Scientist: A tryptophan on a helix sits alongside a run of acidic residues in this site on MraZ, a transcriptional regulator from Bacteroidales.

The target is: MVRFYGTASGKVDDKGRIVLPAAFRDAMVRGGAENMTLIVKMNVQQCCIDLFPAEEWERRSEKVLDNIDPELNAGDAMFWTKYNDGVSTLVPDGKLGRLSIPSELLASAGITKEVVFGGVGYKLQIWNPETRKASLLSEEEFKQTALRLSERK

The starting nanobody, numbered sequentially along its chain, is: QVQLQQSGGGLVQAGGSLRLSCAASGRTFRYRTMGWFRQAPGKEREFVGGISSGGGSTTYADSVRGRFTISRDDAKATVYLQMNSLKPEDTAVYYCATRLGYPTDWAAHNFLIWGQGTQVTVSS

Colleague: The structures and binding outcomes here are all computational estimates, with nothing measured.

Scientist: Does the binder's R32F variant retain less affinity than the starting design?

Colleague: Yes, it is predicted to retain less. R32, in CDR1, forms salt bridges with target E58 and E62. Phenylalanine has no reliable pose, but losing the positive charge is a likely cost.

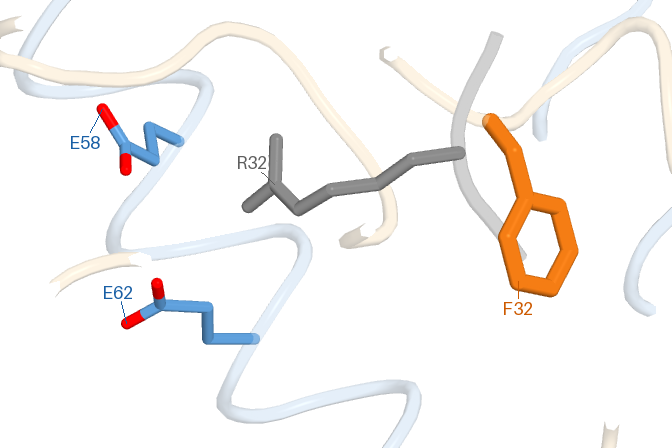
R32F is shown with the old side chain gray, the new one orange and target E58 and E62 blue. Throughout, dashed lines are the polar contacts of just the one model drawn; the text follows the consensus of the predictions, so the two can differ.

Scientist: How does H109S affect recognition?

Colleague: Predicted recognition is essentially the same. H109, in CDR3, hydrogen-bonds to target T89 and rests against V91. Serine's placement is uncertain, but the ring seems dispensable.

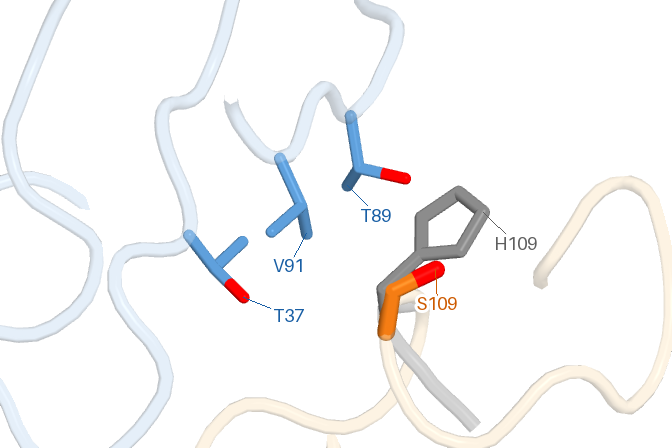
H109S appears beside target T37, T89 and V91.

Scientist: Does Y31L compromise binding?

Colleague: Yes, in the prediction. This CDR1 tyrosine lies against target L65, P70 and E71. Leucine cannot be placed confidently, and may cover that patch less well than a flat ring.

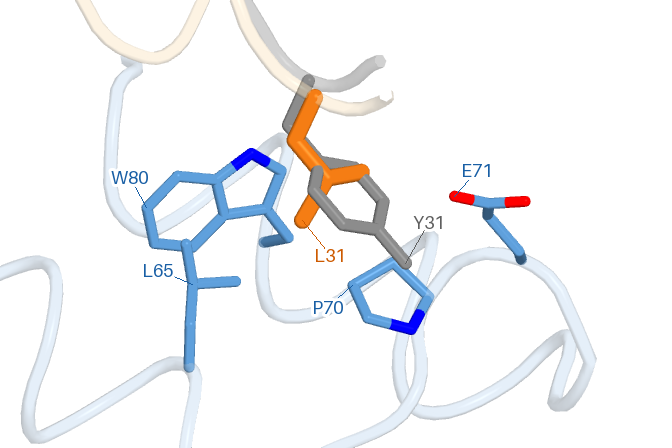
Y31L is drawn with target L65, P70 and E71.

Scientist: Would R30S count as affinity-maturing?

Colleague: No, it erodes predicted affinity. R30, in CDR1, leans on target E71 and forms a salt bridge with it. Serine's contacts are unresolved, but it has neither that reach nor that charge.

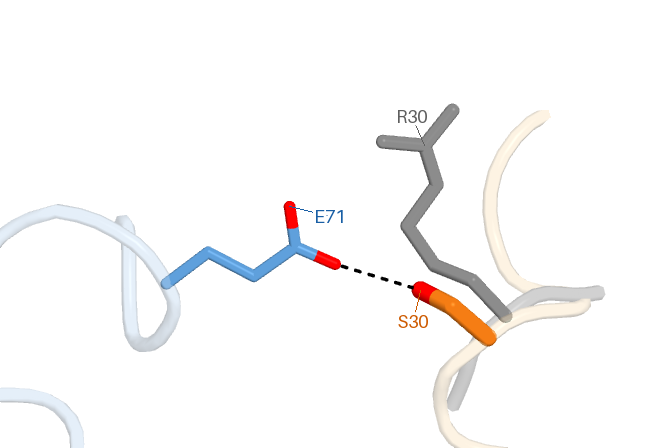
R30S is shown near target E71.

Scientist: Is H109E an upgrade or a downgrade?

Colleague: Neither; it is modelled as a sideways move. Glutamate only grazes target T37, T89 and V91, again suggesting that histidine's contacts add little.

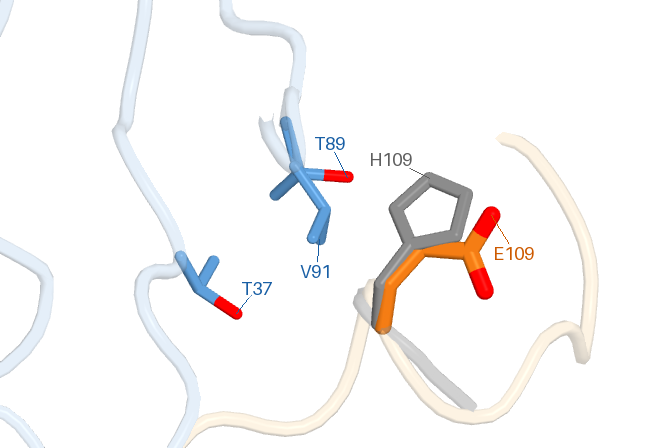
H109E appears with target T37, T89 and V91.

Scientist: Would skipping L100V mean missing a better binder?

Colleague: No, computed binding declines. L100, in CDR3, nestles among target S61, E62, L65 and that tryptophan, W80. Valine has no dependable pose and may be too short.

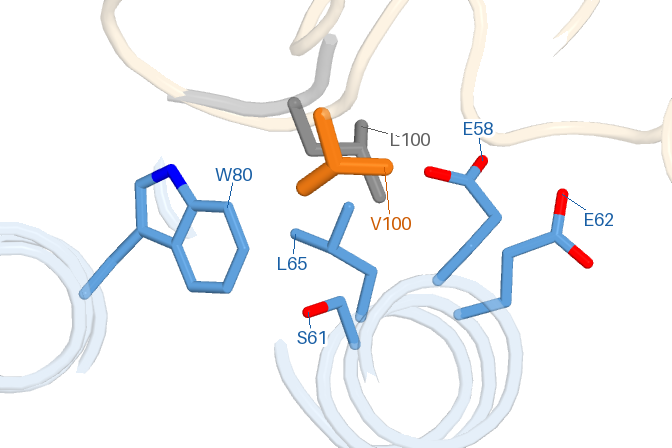
L100V is drawn among target S61, E62, L65 and W80.

Scientist: Does I113Y retain less affinity?

Colleague: Yes, less is expected. I113, in CDR3, sits against target E58. Tyrosine might be too bulky, though its position is uncertain.

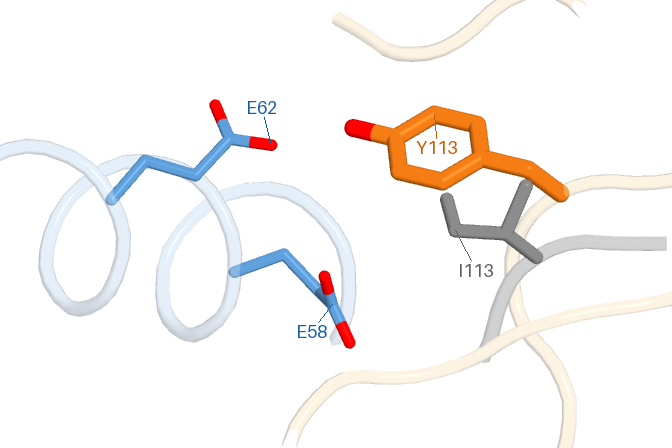
I113Y is shown beside target E58 and E62.

Scientist: What does Y31I do to recognition?

Colleague: Predicted recognition suffers. Isoleucine's placement is unclear, but both aliphatic replacements suggest that target L65, P70 and E71 prefer tyrosine's ring. The starting sequence remains the working design.

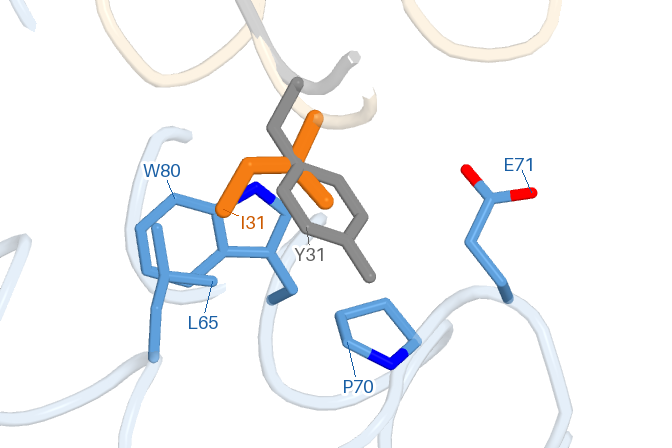
Y31I appears near target L65, P70 and E71.

Scientist: Does L100F/H109N/L112W compromise binding?

Colleague: No, it is a large predicted improvement and becomes the working design. All three lie in CDR3. F100 keeps leucine's contacts with target S61, L65 and W80, trading E62 for E58. N109 loses target V91 and holds T89 through a backbone hydrogen bond. Where L112 meets target I39, A54 and E58, W112 also reaches W57, V87 and T89 and hydrogen-bonds to E58. The larger rings plausibly fill the site better, but this design cannot separate their contributions.

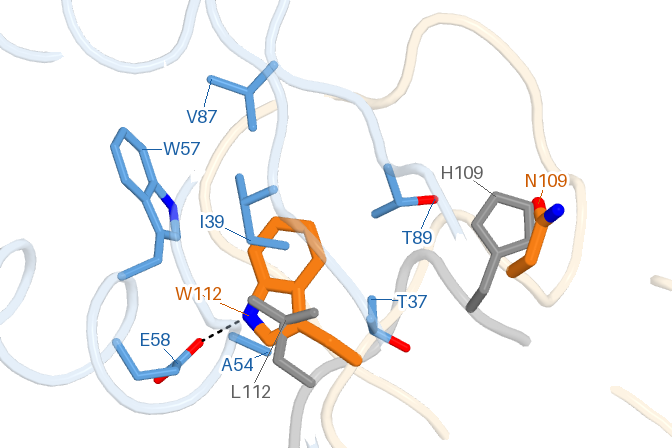
L112W and H109N are shown with target I39, A54, W57, E58, V87 and T89.

Scientist: Would F100R mature affinity?

Colleague: No, predicted affinity falls sharply. Arginine cannot be placed reliably; its charge probably suits target L65 and W80 much less than phenylalanine's nonpolar ring, despite the nearby glutamates.

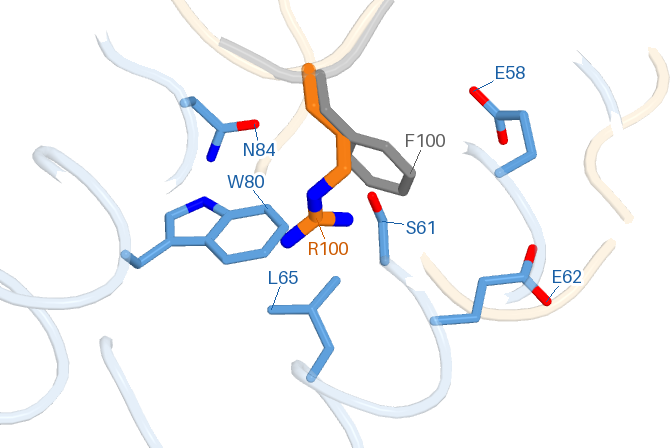
F100R is laid onto the earlier pose, near target E58, L65 and W80.

Scientist: Is W112F an upgrade or a downgrade?

Colleague: A predicted downgrade. Phenylalanine keeps target I39, A54, E58 and T89 but loses W57, V87 and the hydrogen bond to E58. New contacts from binder V2 and F100 to target E62 apparently do not compensate.

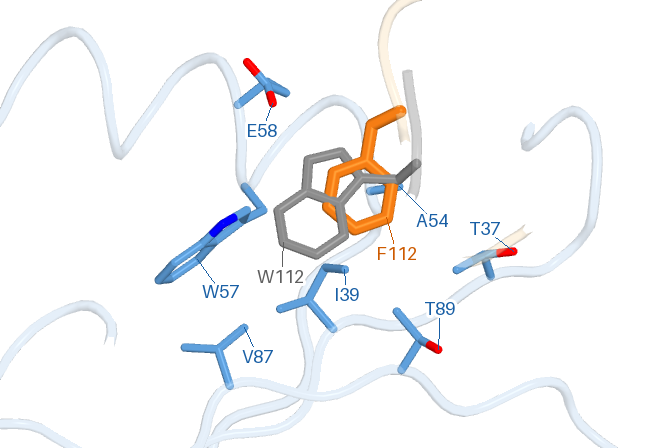
W112F is drawn among target I39, W57, E58 and V87.

Scientist: Would passing over R32K/R99S/F100L mean missing a better binder?

Colleague: No, computed binding declines steeply. At stake are R32's salt bridge to target E58, the hydrogen bond from R99 in CDR3 to target V87's backbone, and F100's packing. With no trustworthy pose and simultaneous replacements, the blame cannot be divided.

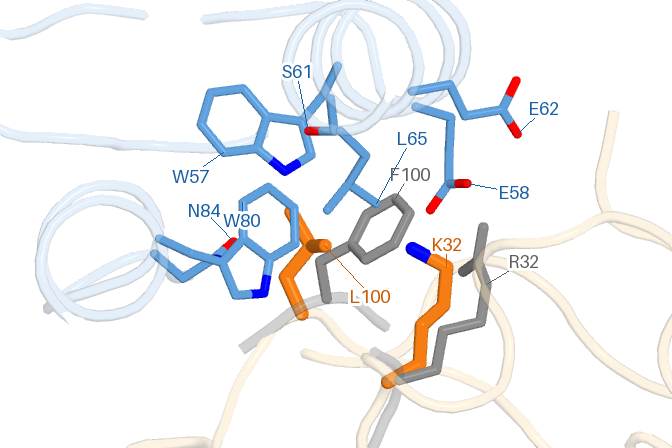
F100L and R32K are laid onto the earlier pose, beside target E58, L65 and W80.

Scientist: Does T28Y retain less affinity than the working design?

Colleague: No, it is predicted to hold more, and it is carried forward. T28, in CDR1, touches only target L65. Tyrosine adds E62 and hydrogen-bonds to D66 and its backbone, so its length and hydroxyl probably both help. Elsewhere, binder Q1, Y31 and F100 gain contact with target E55, E71 and E62, respectively.

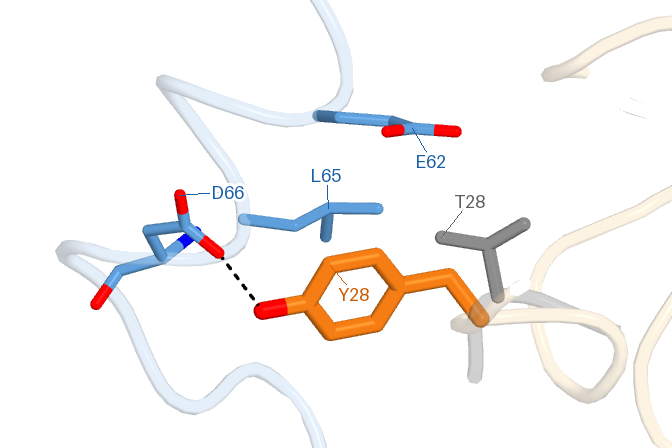
T28Y appears with target E62, L65 and D66.

Scientist: How does N110R affect recognition?

Colleague: Modelled recognition improves, so it joins the working design. N110, in CDR3, by now only brushes target S88 and T89, whereas arginine settles against S88. Its longer chain may explain the gain, since no salt bridge appears.

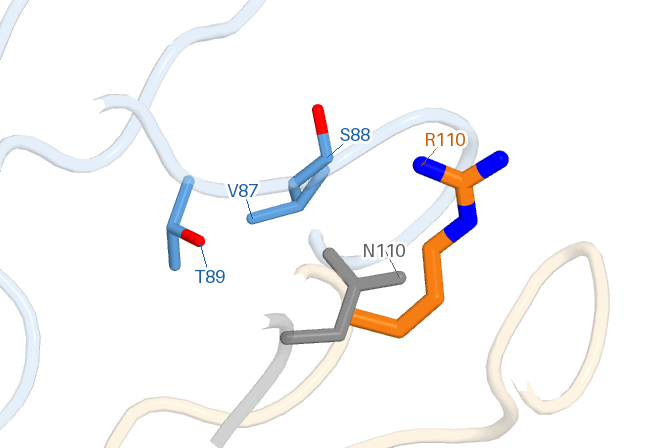
N110R is shown beside target V87, S88 and T89.

Scientist: Does Y31L/R110K/I113P compromise binding?

Colleague: Yes, severely, in the prediction. It alters Y31's contact with target L65, P70 and E71, R110's with S88, and I113's with E58, and the new arrangement is uncertain. Y31L alone is unfavorable in the starting design, and proline may distort CDR3, but their shares here are unknown.

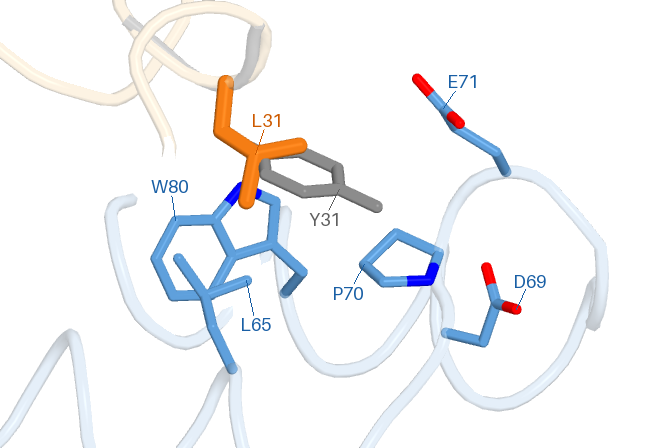
Y31L is laid onto the earlier pose, near target L65, P70 and E71.

Scientist: Would R32S be an affinity-maturing replacement?

Colleague: No, it greatly erodes expected affinity. Serine has no convincing pose and cannot reproduce the salt bridge to target E58. Together with R32F, this suggests that the charge matters.

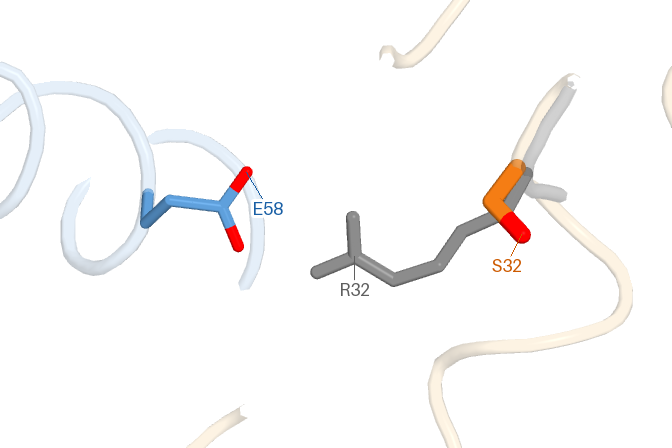
R32S is laid onto the earlier pose, beside target E58.

Scientist: Is W112L an upgrade or a downgrade?

Colleague: A computed downgrade. Leucine touches target I39, W57 and T89 but gives up A54, V87 and E58, hydrogen bond included. This reversion isolates a contribution from tryptophan.

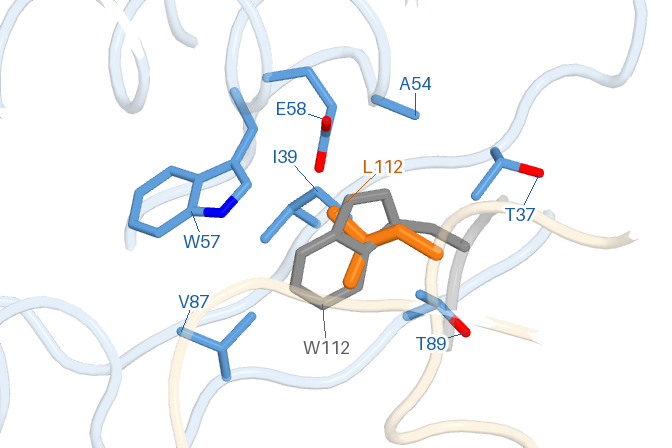
W112L appears among target I39, A54, W57, E58 and V87.

Scientist: Would leaving out F100A mean missing a better binder?

Colleague: No, predicted binding is far weaker. Alanine keeps only target W80, losing E58, S61, E62 and L65, and binder Y28 loses its hydrogen bond to target D66's backbone. The ring may therefore steady neighboring contacts too.

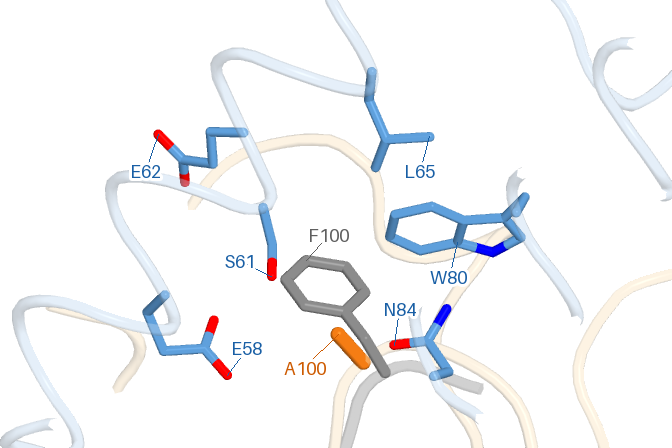
F100A is drawn with target E58, S61, E62, L65 and W80.

Scientist: Which design comes out best overall?

Colleague: The one carrying T28Y/L100F/H109N/N110R/L112W. Its interface is confidently modelled, and it is predicted to bind far better than the start.

Its sequence is: QVQLQQSGGGLVQAGGSLRLSCAASGRYFRYRTMGWFRQAPGKEREFVGGISSGGGSTTYADSVRGRFTISRDDAKATVYLQMNSLKPEDTAVYYCATRFGYPTDWAANRFWIWGQGTQVTVSS

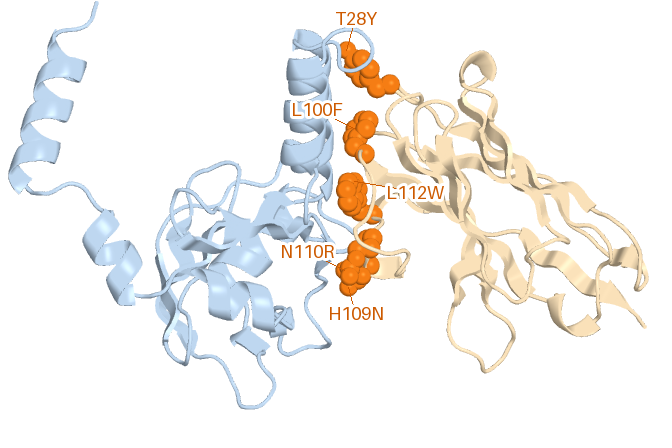
The final complex shows the target pale blue, the binder pale orange and the side chains that differ from the start as orange spheres.

Scientist: So what does this target want from a binder?

Colleague: The predictions favor aromatic packing bordered by positive charge. In CDR3, that means phenylalanine at 100 against target L65 and W80, and tryptophan at 112 spanning target I39, W57 and V87 while hydrogen-bonding to E58. In CDR1, they favor tyrosines at 28 and 31, reaching target D66 and P70, and arginines at 30 and 32, paired with target E71 and E58. Arginine also suits binder position 110, and isoleucine is preferred to tyrosine at 113, while 109 tolerates several polar side chains. They argue against shrinking the aromatic residues, putting arginine at 100, or removing the charge at 30 or 32.